# Computed effects of single changes in a nanobody against an AsnC family protein

## Target and starting design

The target was an AsnC family protein from the bacterium Pelagimonas varians; the sequence used may be only one domain of it. Proteins of this family are commonly transcription regulators. The binder was a nanobody, a single antibody domain of 125 residues. Residues in both chains are numbered sequentially from the first residue shown, not by an antibody scheme.

Target sequence: MTCLFVQIQCRPGTTYKVADEIALREFHSELYSTSGQYELLMKLYVPEDEDVGKYINAKLMDIDGIERTFTTLTFKAF

Starting nanobody sequence: QVQLVETGGGLVQAGGSLRLSCAASGRTSGIDVMAWFRQAPGTEREFVALINRDGSTRYADSVKGRFVISRDNDKNMAYLQMNSLKSEDTAIYYCGAQVLRVSYSGVEYEYTRYWGQGTQVTVSS

The two are predicted to dock like this:
């Protein structure tokens, strides 16, 4: 399993709607509201044989309110 | 920067058909996904259908079997064929495009979503 962090920018007024939708889908391990350029930070695990971009896209693309995402792969936990 | 223009909306009788078109212009080379969302008065915008660059599709349960999404990658067009229309399909239909950018190292993925201004579809009973 590869650990990913996805930062999610939401249309104004939609952050909690987006967070609720992600929570209902239960594919994430952690989800936080955050300060800064992005409204949400999501941690999830992806099977090592999956295309990361395709996997994230399949989980998020049909959610209204998401305007931009930025996904960072991790290599090693310390 | 991608600009999207929807056309093809209008008034149609229940049971009828309508075809929506969405033209993308600007920096279109990165468009990965084209989609339709809709919003009826007093409701939140909801997903209708999407189509990936490779032609694979996904539909909301409420439109499955009645609506067909397609795209022409060379012309940067997406289409929504709406059949067996119902009064609950009345909404403003928005075209969306998701642009993928992957860092040179291949380990950072950025999706940006762009929207058209919408086209009204009204289904009378």

Both the structures and the outcomes below are computed: a model's score for the predicted interface, not a laboratory measurement, decided whether a change counted as better or worse. Whether any of these designs binds in reality is unknown.

## The site

The site on the target combined three elements: a strand from E67 to L73, a helical stretch from V52 to K59, and the loop from M61 to I66. The strand offered backbone groups along its length, with the charged pair E67 and R68 at one end and F70 further along. The helix presented N57, and the loop presented M61 beside the acidic residues D62 and D64.

In the starting model, CDR3 of the nanobody lay along the strand. Binder residues V107, Y109, Y111 and R113 formed backbone hydrogen bonds with target residues L73, T71, T69 and E67, respectively. Binder E110 formed a salt bridge with target R68. CDR1 and CDR2 contributed V33 and L50, both against target M61, and R58, which formed a salt bridge with target D62. In the framework, E44 paired with target K17.

Each design below carried one change to the template, meaning the best design up to that point.

## V33S

V33 sits in CDR1, where its hydrophobic side chain rested against target M61. The change to serine put a smaller, polar side chain there.

The verdict on V33S was improved predicted binding, and S33 became part of the template. In the model, S33 stayed in contact with M61 and gained a hydrogen bond to target N57. That added polar contact probably accounts for the gain.

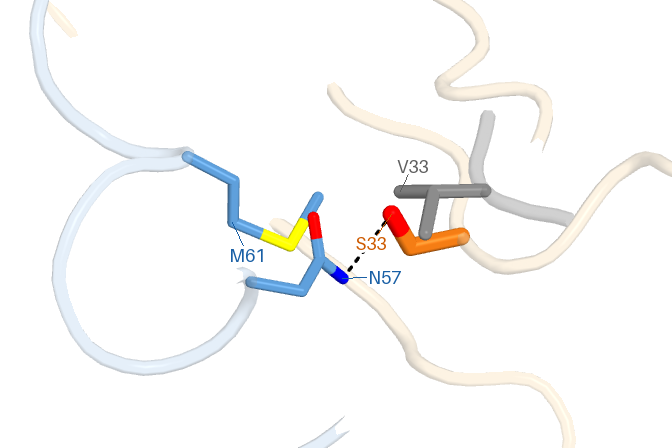
Close-up of V33S with target residues N57 and M61, the old side chain in gray, the new one in orange and the target's residues in blue. Throughout, dashed lines are the polar contacts of just the one model drawn; the text follows the consensus of the predictions, so the two can differ.

## R113K

R113 lies near the end of CDR3. Its side chain hydrogen-bonded to the backbone of target M61, I63 and I66 and packed against M61 and E67, while its own backbone bonded with that of E67. Lysine kept the positive charge but replaced arginine's broad, flat end group with a single amine.

Modelled in complex with the target, the R113K variant was seemingly a weaker binder, and the template kept R113. K113 retained all the listed hydrogen bonds and its packing on E67, but lost the packing on M61. The smaller end group of lysine may cover this loop less well.

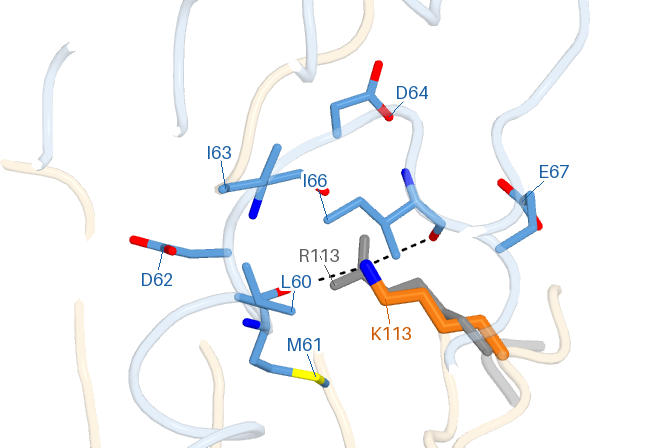
Close-up of R113K with target residues L60, M61, D62, I63, D64, I66 and E67.

## T112M

T112, also in CDR3, made only slight contact with target E67 and R68. Methionine is longer, more flexible and hydrophobic.

With T112M, the binder was predicted to bind the target less tightly, so T112 stayed. M112 did pack more fully against R68, so the listed contacts alone do not explain the loss. One possibility is that a hydrophobic side chain is a poor match for this charged end of the strand.

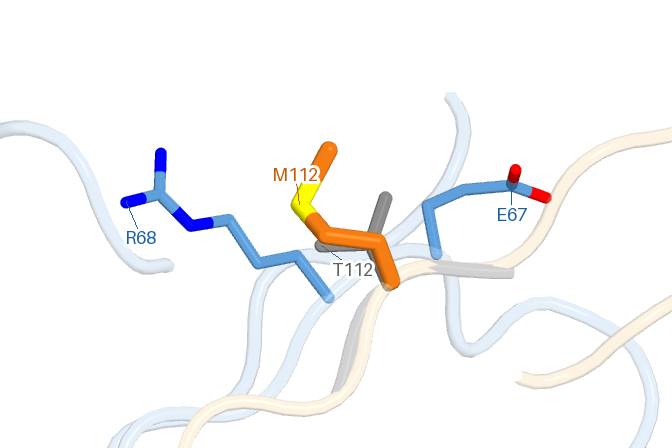
Close-up of T112M with target residues E67 and R68.

## Q98D

Q98 stands at the start of CDR3. In the template it hydrogen-bonded to target N57 and packed against M61. Aspartate is shorter and negatively charged.

Against the template, Q98D was the likely winner on predicted binding, and D98 was carried forward. The contacts do not explain this. D98 kept the packing on M61 but lost the hydrogen bond to N57, and binder R113 no longer bonded to the backbone of I63 and I66, keeping only its bond to that of M61. The benefit has to be taken as a prediction without a visible cause.

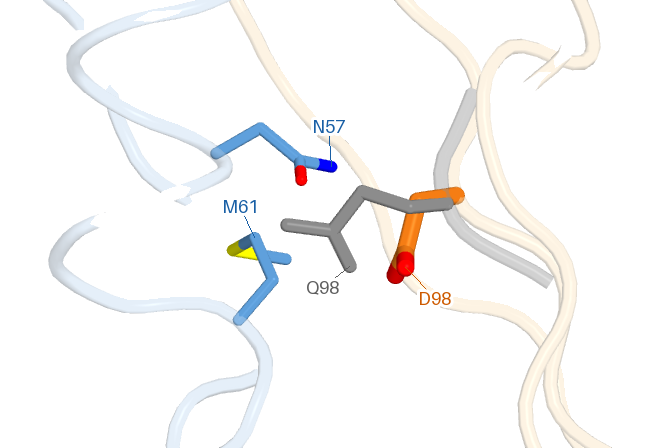
Close-up of Q98D with target residues N57 and M61.

## R113G

In the updated template, the R113 side chain still hydrogen-bonded to the backbone of target M61 and packed on M61 and E67, and its backbone still paired with E67. Glycine removed the side chain entirely.

The predicted affinity of the R113G variant came out far behind that of the template, which was left unchanged. The model did not settle on a trustworthy placement for this complex, so there are no new contacts to compare. Loss of both the charge and the bulk of arginine is the likely reason.

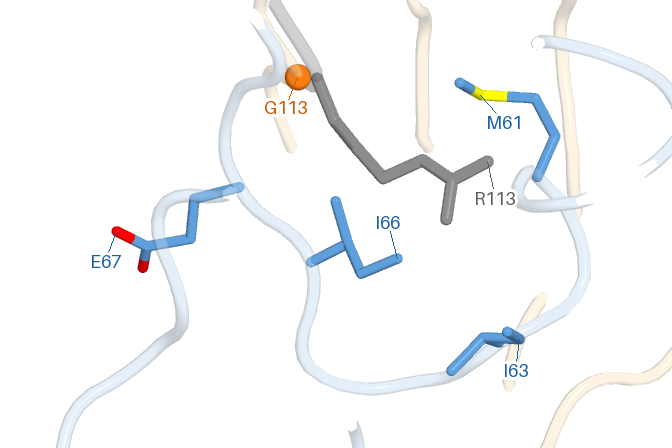
Close-up of R113G with target residues M61, I63, I66 and E67.

## V107Y

V107 is the CDR3 residue at the L73 end of the strand. Its backbone bonded with that of target L73, and its side chain packed on F75. Tyrosine is much larger and aromatic, with a polar hydroxyl.

V107Y was predicted to bind the target more tightly, and Y107 entered the template. The listed contacts were the same before and after: the backbone bond with L73 and the packing on F75. A larger aromatic surface beside F75 might help, but the contact list does not show it.

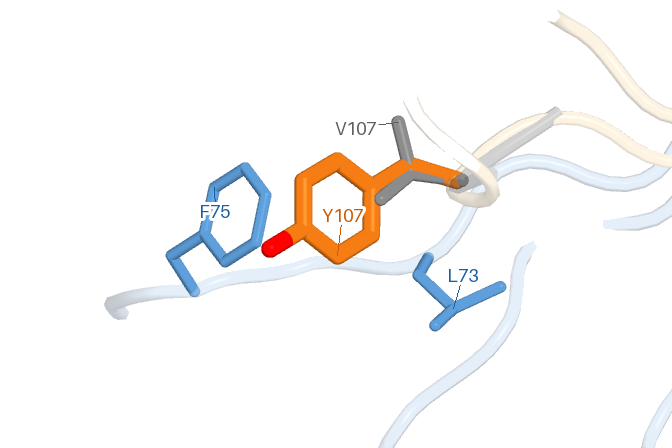
Close-up of V107Y with target residues L73 and F75.

## E108T

E108, the next residue in CDR3, packed on target F70 without forming a salt bridge. Threonine is shorter and uncharged.

The verdict on E108T was essentially unchanged predicted binding, and the template kept E108. T108 also packed on F70. The negative charge had no listed partner on the target, which may be why its removal cost little.

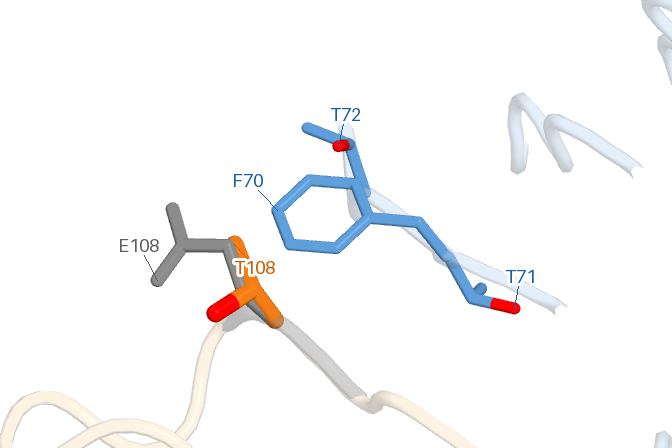
Close-up of E108T with target residues F70, T71 and T72.

## Y111H

Y111 reaches from the strand to the helix. Its side chain hydrogen-bonded to the backbone of target G53 and packed on G53, I56 and N57, while its backbone bonded with that of T69. Histidine is also a ring, but smaller and more polar.

The Y111H variant, as modelled with the target, was seemingly a weaker binder, and Y111 was retained. H111 kept both hydrogen bonds and gained contact with M61, but no longer packed on N57. Elsewhere, binder R58 lost its hydrogen bonds to N57 and its packing on A58, packing on D62 instead. The smaller ring probably fills the space beside the helix less well.

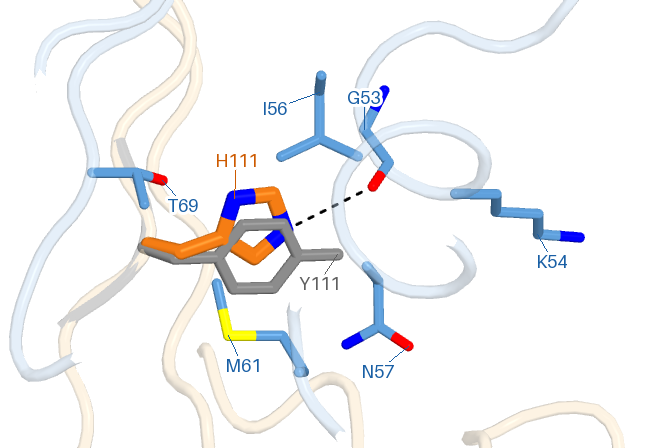
Close-up of Y111H with target residues G53, K54, I56, N57, M61 and T69.

## E110Y

E110 is the CDR3 residue that formed a salt bridge with target R68 and packed on F70. Tyrosine is aromatic and carries no negative charge.

With E110Y, the binder was expected to bind the target far less tightly, and the template kept E110. No reliable placement emerged for the variant, so its contacts cannot be read. The likeliest reason is that R68 was left without its acidic partner.

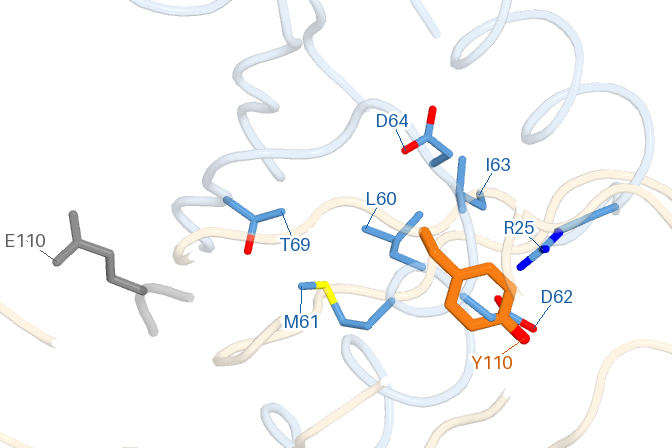
Close-up of E110Y, the variant laid onto the earlier design's pose, with target residues R25, L60, M61, D62, I63, D64 and T69.

## Y111W

Y111 had the same contacts as before: the G53 backbone, the packing on G53, I56 and N57, and the backbone bond with T69. Tryptophan is larger, still aromatic, and still able to hydrogen-bond.

Against the template, Y111W likely tied on predicted binding, and Y111 stayed in place. W111 preserved every listed contact and added packing on M61. Binder L100 also came to pack on G53, and binder E110 on R68. Tryptophan appears able to stand in for tyrosine here, although the extra contacts brought no clear gain.

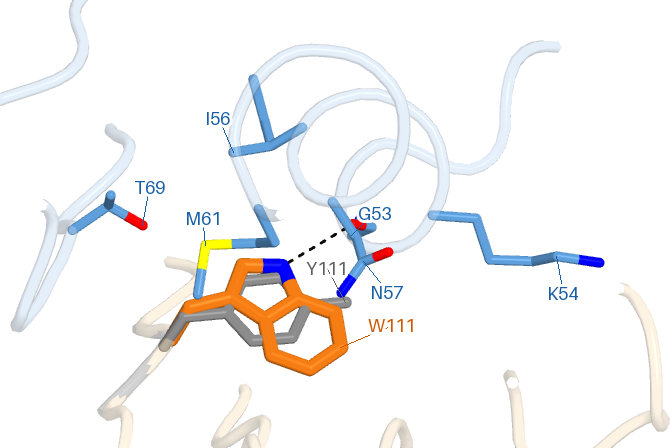
Close-up of Y111W with target residues G53, K54, I56, N57, M61 and T69.

## Y111N

Asparagine at position 111 replaced the aromatic ring with a short polar side chain, at the point where Y111 met target G53, I56 and N57.

The predicted affinity of the Y111N variant came out behind that of the template, which remained as it was. N111 formed a hydrogen bond to N57 and kept the backbone bond with T69, but lost the bond to G53 and all the listed packing. Binder D32 gained a hydrogen bond to N57, while S33 and R58 lost theirs. A polar group alone probably could not replace the bulk of the ring.

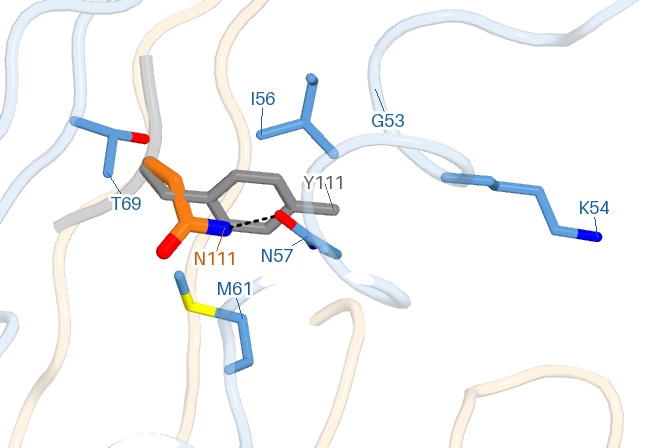
Close-up of Y111N with target residues G53, K54, I56, N57, M61 and T69.

## Y111L

Leucine at the same position kept a hydrophobic side chain but removed both the ring and the hydroxyl that tyrosine had offered to the helix.

Y111L was predicted to bind the target more loosely, and Y111 was kept. L111 still packed on N57 and kept the backbone bond with T69, but lost the hydrogen bond to G53 and the packing on G53 and I56. Binder R58 again lost its hydrogen bonds to N57. Hydrophobicity without an aromatic, polar-tipped side chain seems insufficient here.

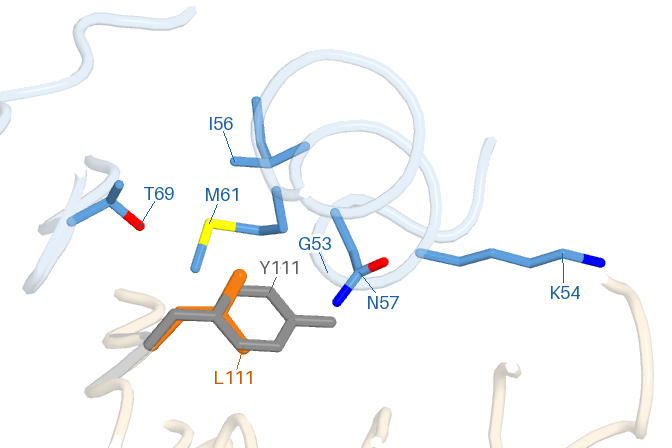
Close-up of Y111L with target residues G53, K54, I56, N57, M61 and T69.

## Y107G

Y107 in the template packed on target F75, and its backbone bonded with that of L73. Glycine removed the whole side chain.

The verdict on Y107G was roughly unchanged predicted binding, so Y107 stayed. G107 lost the packing on F75 but kept the backbone bond with L73. That shared bond may matter more here than the side chain.

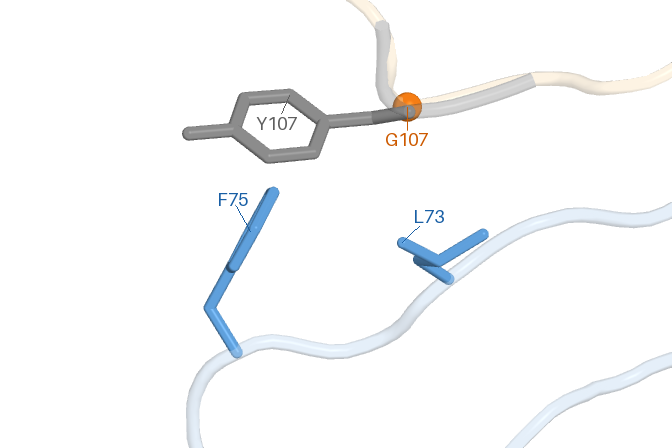
Close-up of Y107G with target residues L73 and F75.

## S33V

S33 in CDR1 hydrogen-bonded to target N57. Valine put a hydrophobic side chain back at this position, now in a template that also carried D98 and Y107.

The S33V variant, modelled against the target, was seemingly a weaker binder, and the template kept S33. V33 packed on M61 but could not form the hydrogen bond to N57, and binder R58 lost its own bonds to N57 as well. The loss of polar contact with N57 is the probable reason.

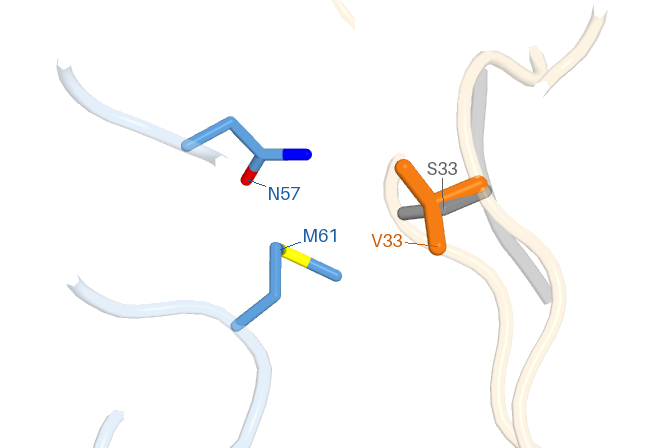
Close-up of S33V with target residues N57 and M61.

## L50F

L50 in CDR2 packed on target M61. Phenylalanine is bulkier, rigid and aromatic.

With L50F, the binder was predicted to bind the target less tightly, and L50 was retained. F50 packed on N57 instead of M61. Binder R45 gained a salt bridge with D64, but R58 lost its hydrogen bonds to N57, and Y111 lost its packing on I56. The larger ring probably disturbed its neighbors near N57.

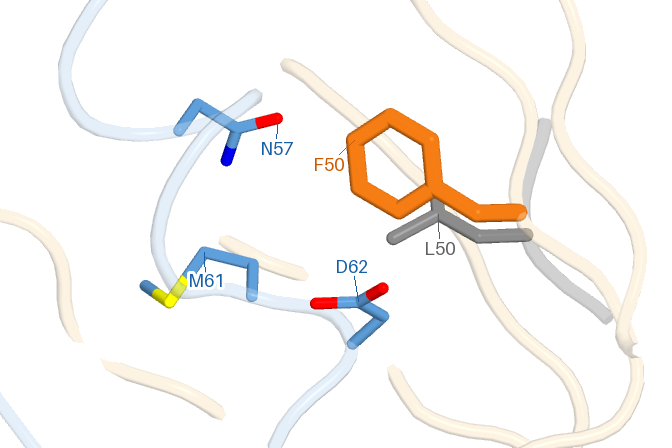
Close-up of L50F with target residues N57, M61 and D62.

## R113H

R113 still joined the backbone of target M61 through its side chain and that of E67 through its own backbone, and packed on both residues. Histidine is shorter and carries much less positive charge.

Against the template, R113H likely lost on predicted binding by a wide margin, and R113 was kept. H113 packed on M61, I66 and E67 and kept the backbone bond with E67, but lost the hydrogen bond to M61. Binder R58 also lost its bonds to N57. Packing evidently did not make up for arginine's reach and charge.

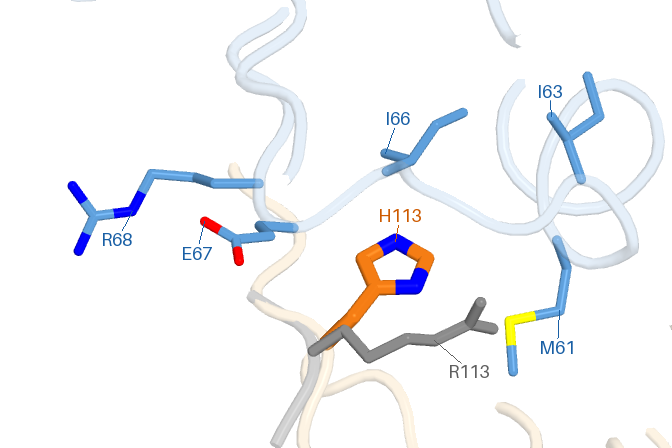
Close-up of R113H with target residues M61, I63, I66, E67 and R68.

## The final design

The best design overall carried V33S, Q98D and V107Y, and its predicted binding was far better than that of the starting nanobody.

Final nanobody sequence: QVQLVETGGGLVQAGGSLRLSCAASGRTSGIDSMAWFRQAPGTEREFVALINRDGSTRYADSVKGRFVISRDNDKNMAYLQMNSLKSEDTAIYYCGADVLRVSYSGYEYEYTRYWGQGTQVTVSS

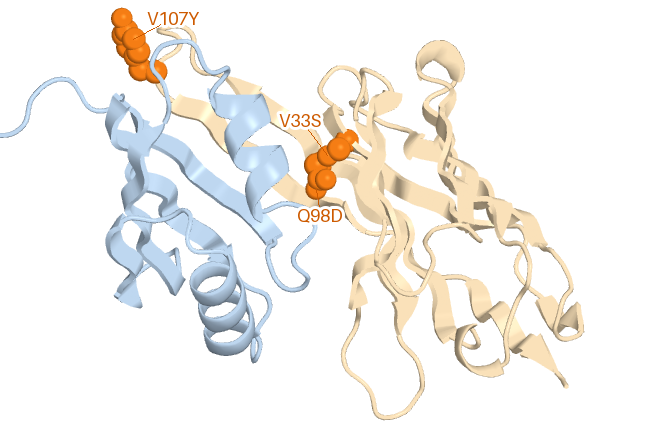
The whole final complex, with the target in pale blue, the binder in pale orange, and the side chains that differ from the start (S33, D98 and Y107) as orange spheres.

## What this target wants from a binder

The predictions favor a CDR3 that runs along the target strand from E67 to L73 and pairs with its backbone, with a few demanding side chains at fixed points. Binder position 113 calls for arginine: lysine was predicted to be weaker, and histidine and glycine far weaker. Charge alone is therefore not enough beside M61 and E67. Position 110 favors an acidic side chain facing R68, although tyrosine was the only alternative tried.

Position 111 needs a large aromatic side chain that can also hydrogen-bond to the backbone of G53. Tyrosine and tryptophan were about equal, while histidine, asparagine and leucine were all predicted to be worse. Position 33 favors a small polar residue that can reach N57; serine outperformed valine in two different templates. At position 50, leucine against M61 was preferred to the bulkier phenylalanine, and at position 112, threonine was preferred to methionine.

Other positions teach less. Aspartate at 98 was favored over glutamine for reasons the contacts do not reveal. At 107, tyrosine was favored over valine yet was about equal to glycine, so no simple rule about size holds there. At 108, glutamate and threonine were interchangeable.

The predictions advise against trimming or neutralizing R113, removing the acid opposite R68, or shrinking the ring at 111. They also suggest caution with changes that disturb the hydrogen bonds from binder R58 to N57: these were lost in several of the weaker designs, though always alongside another change, so their own contribution remains uncertain.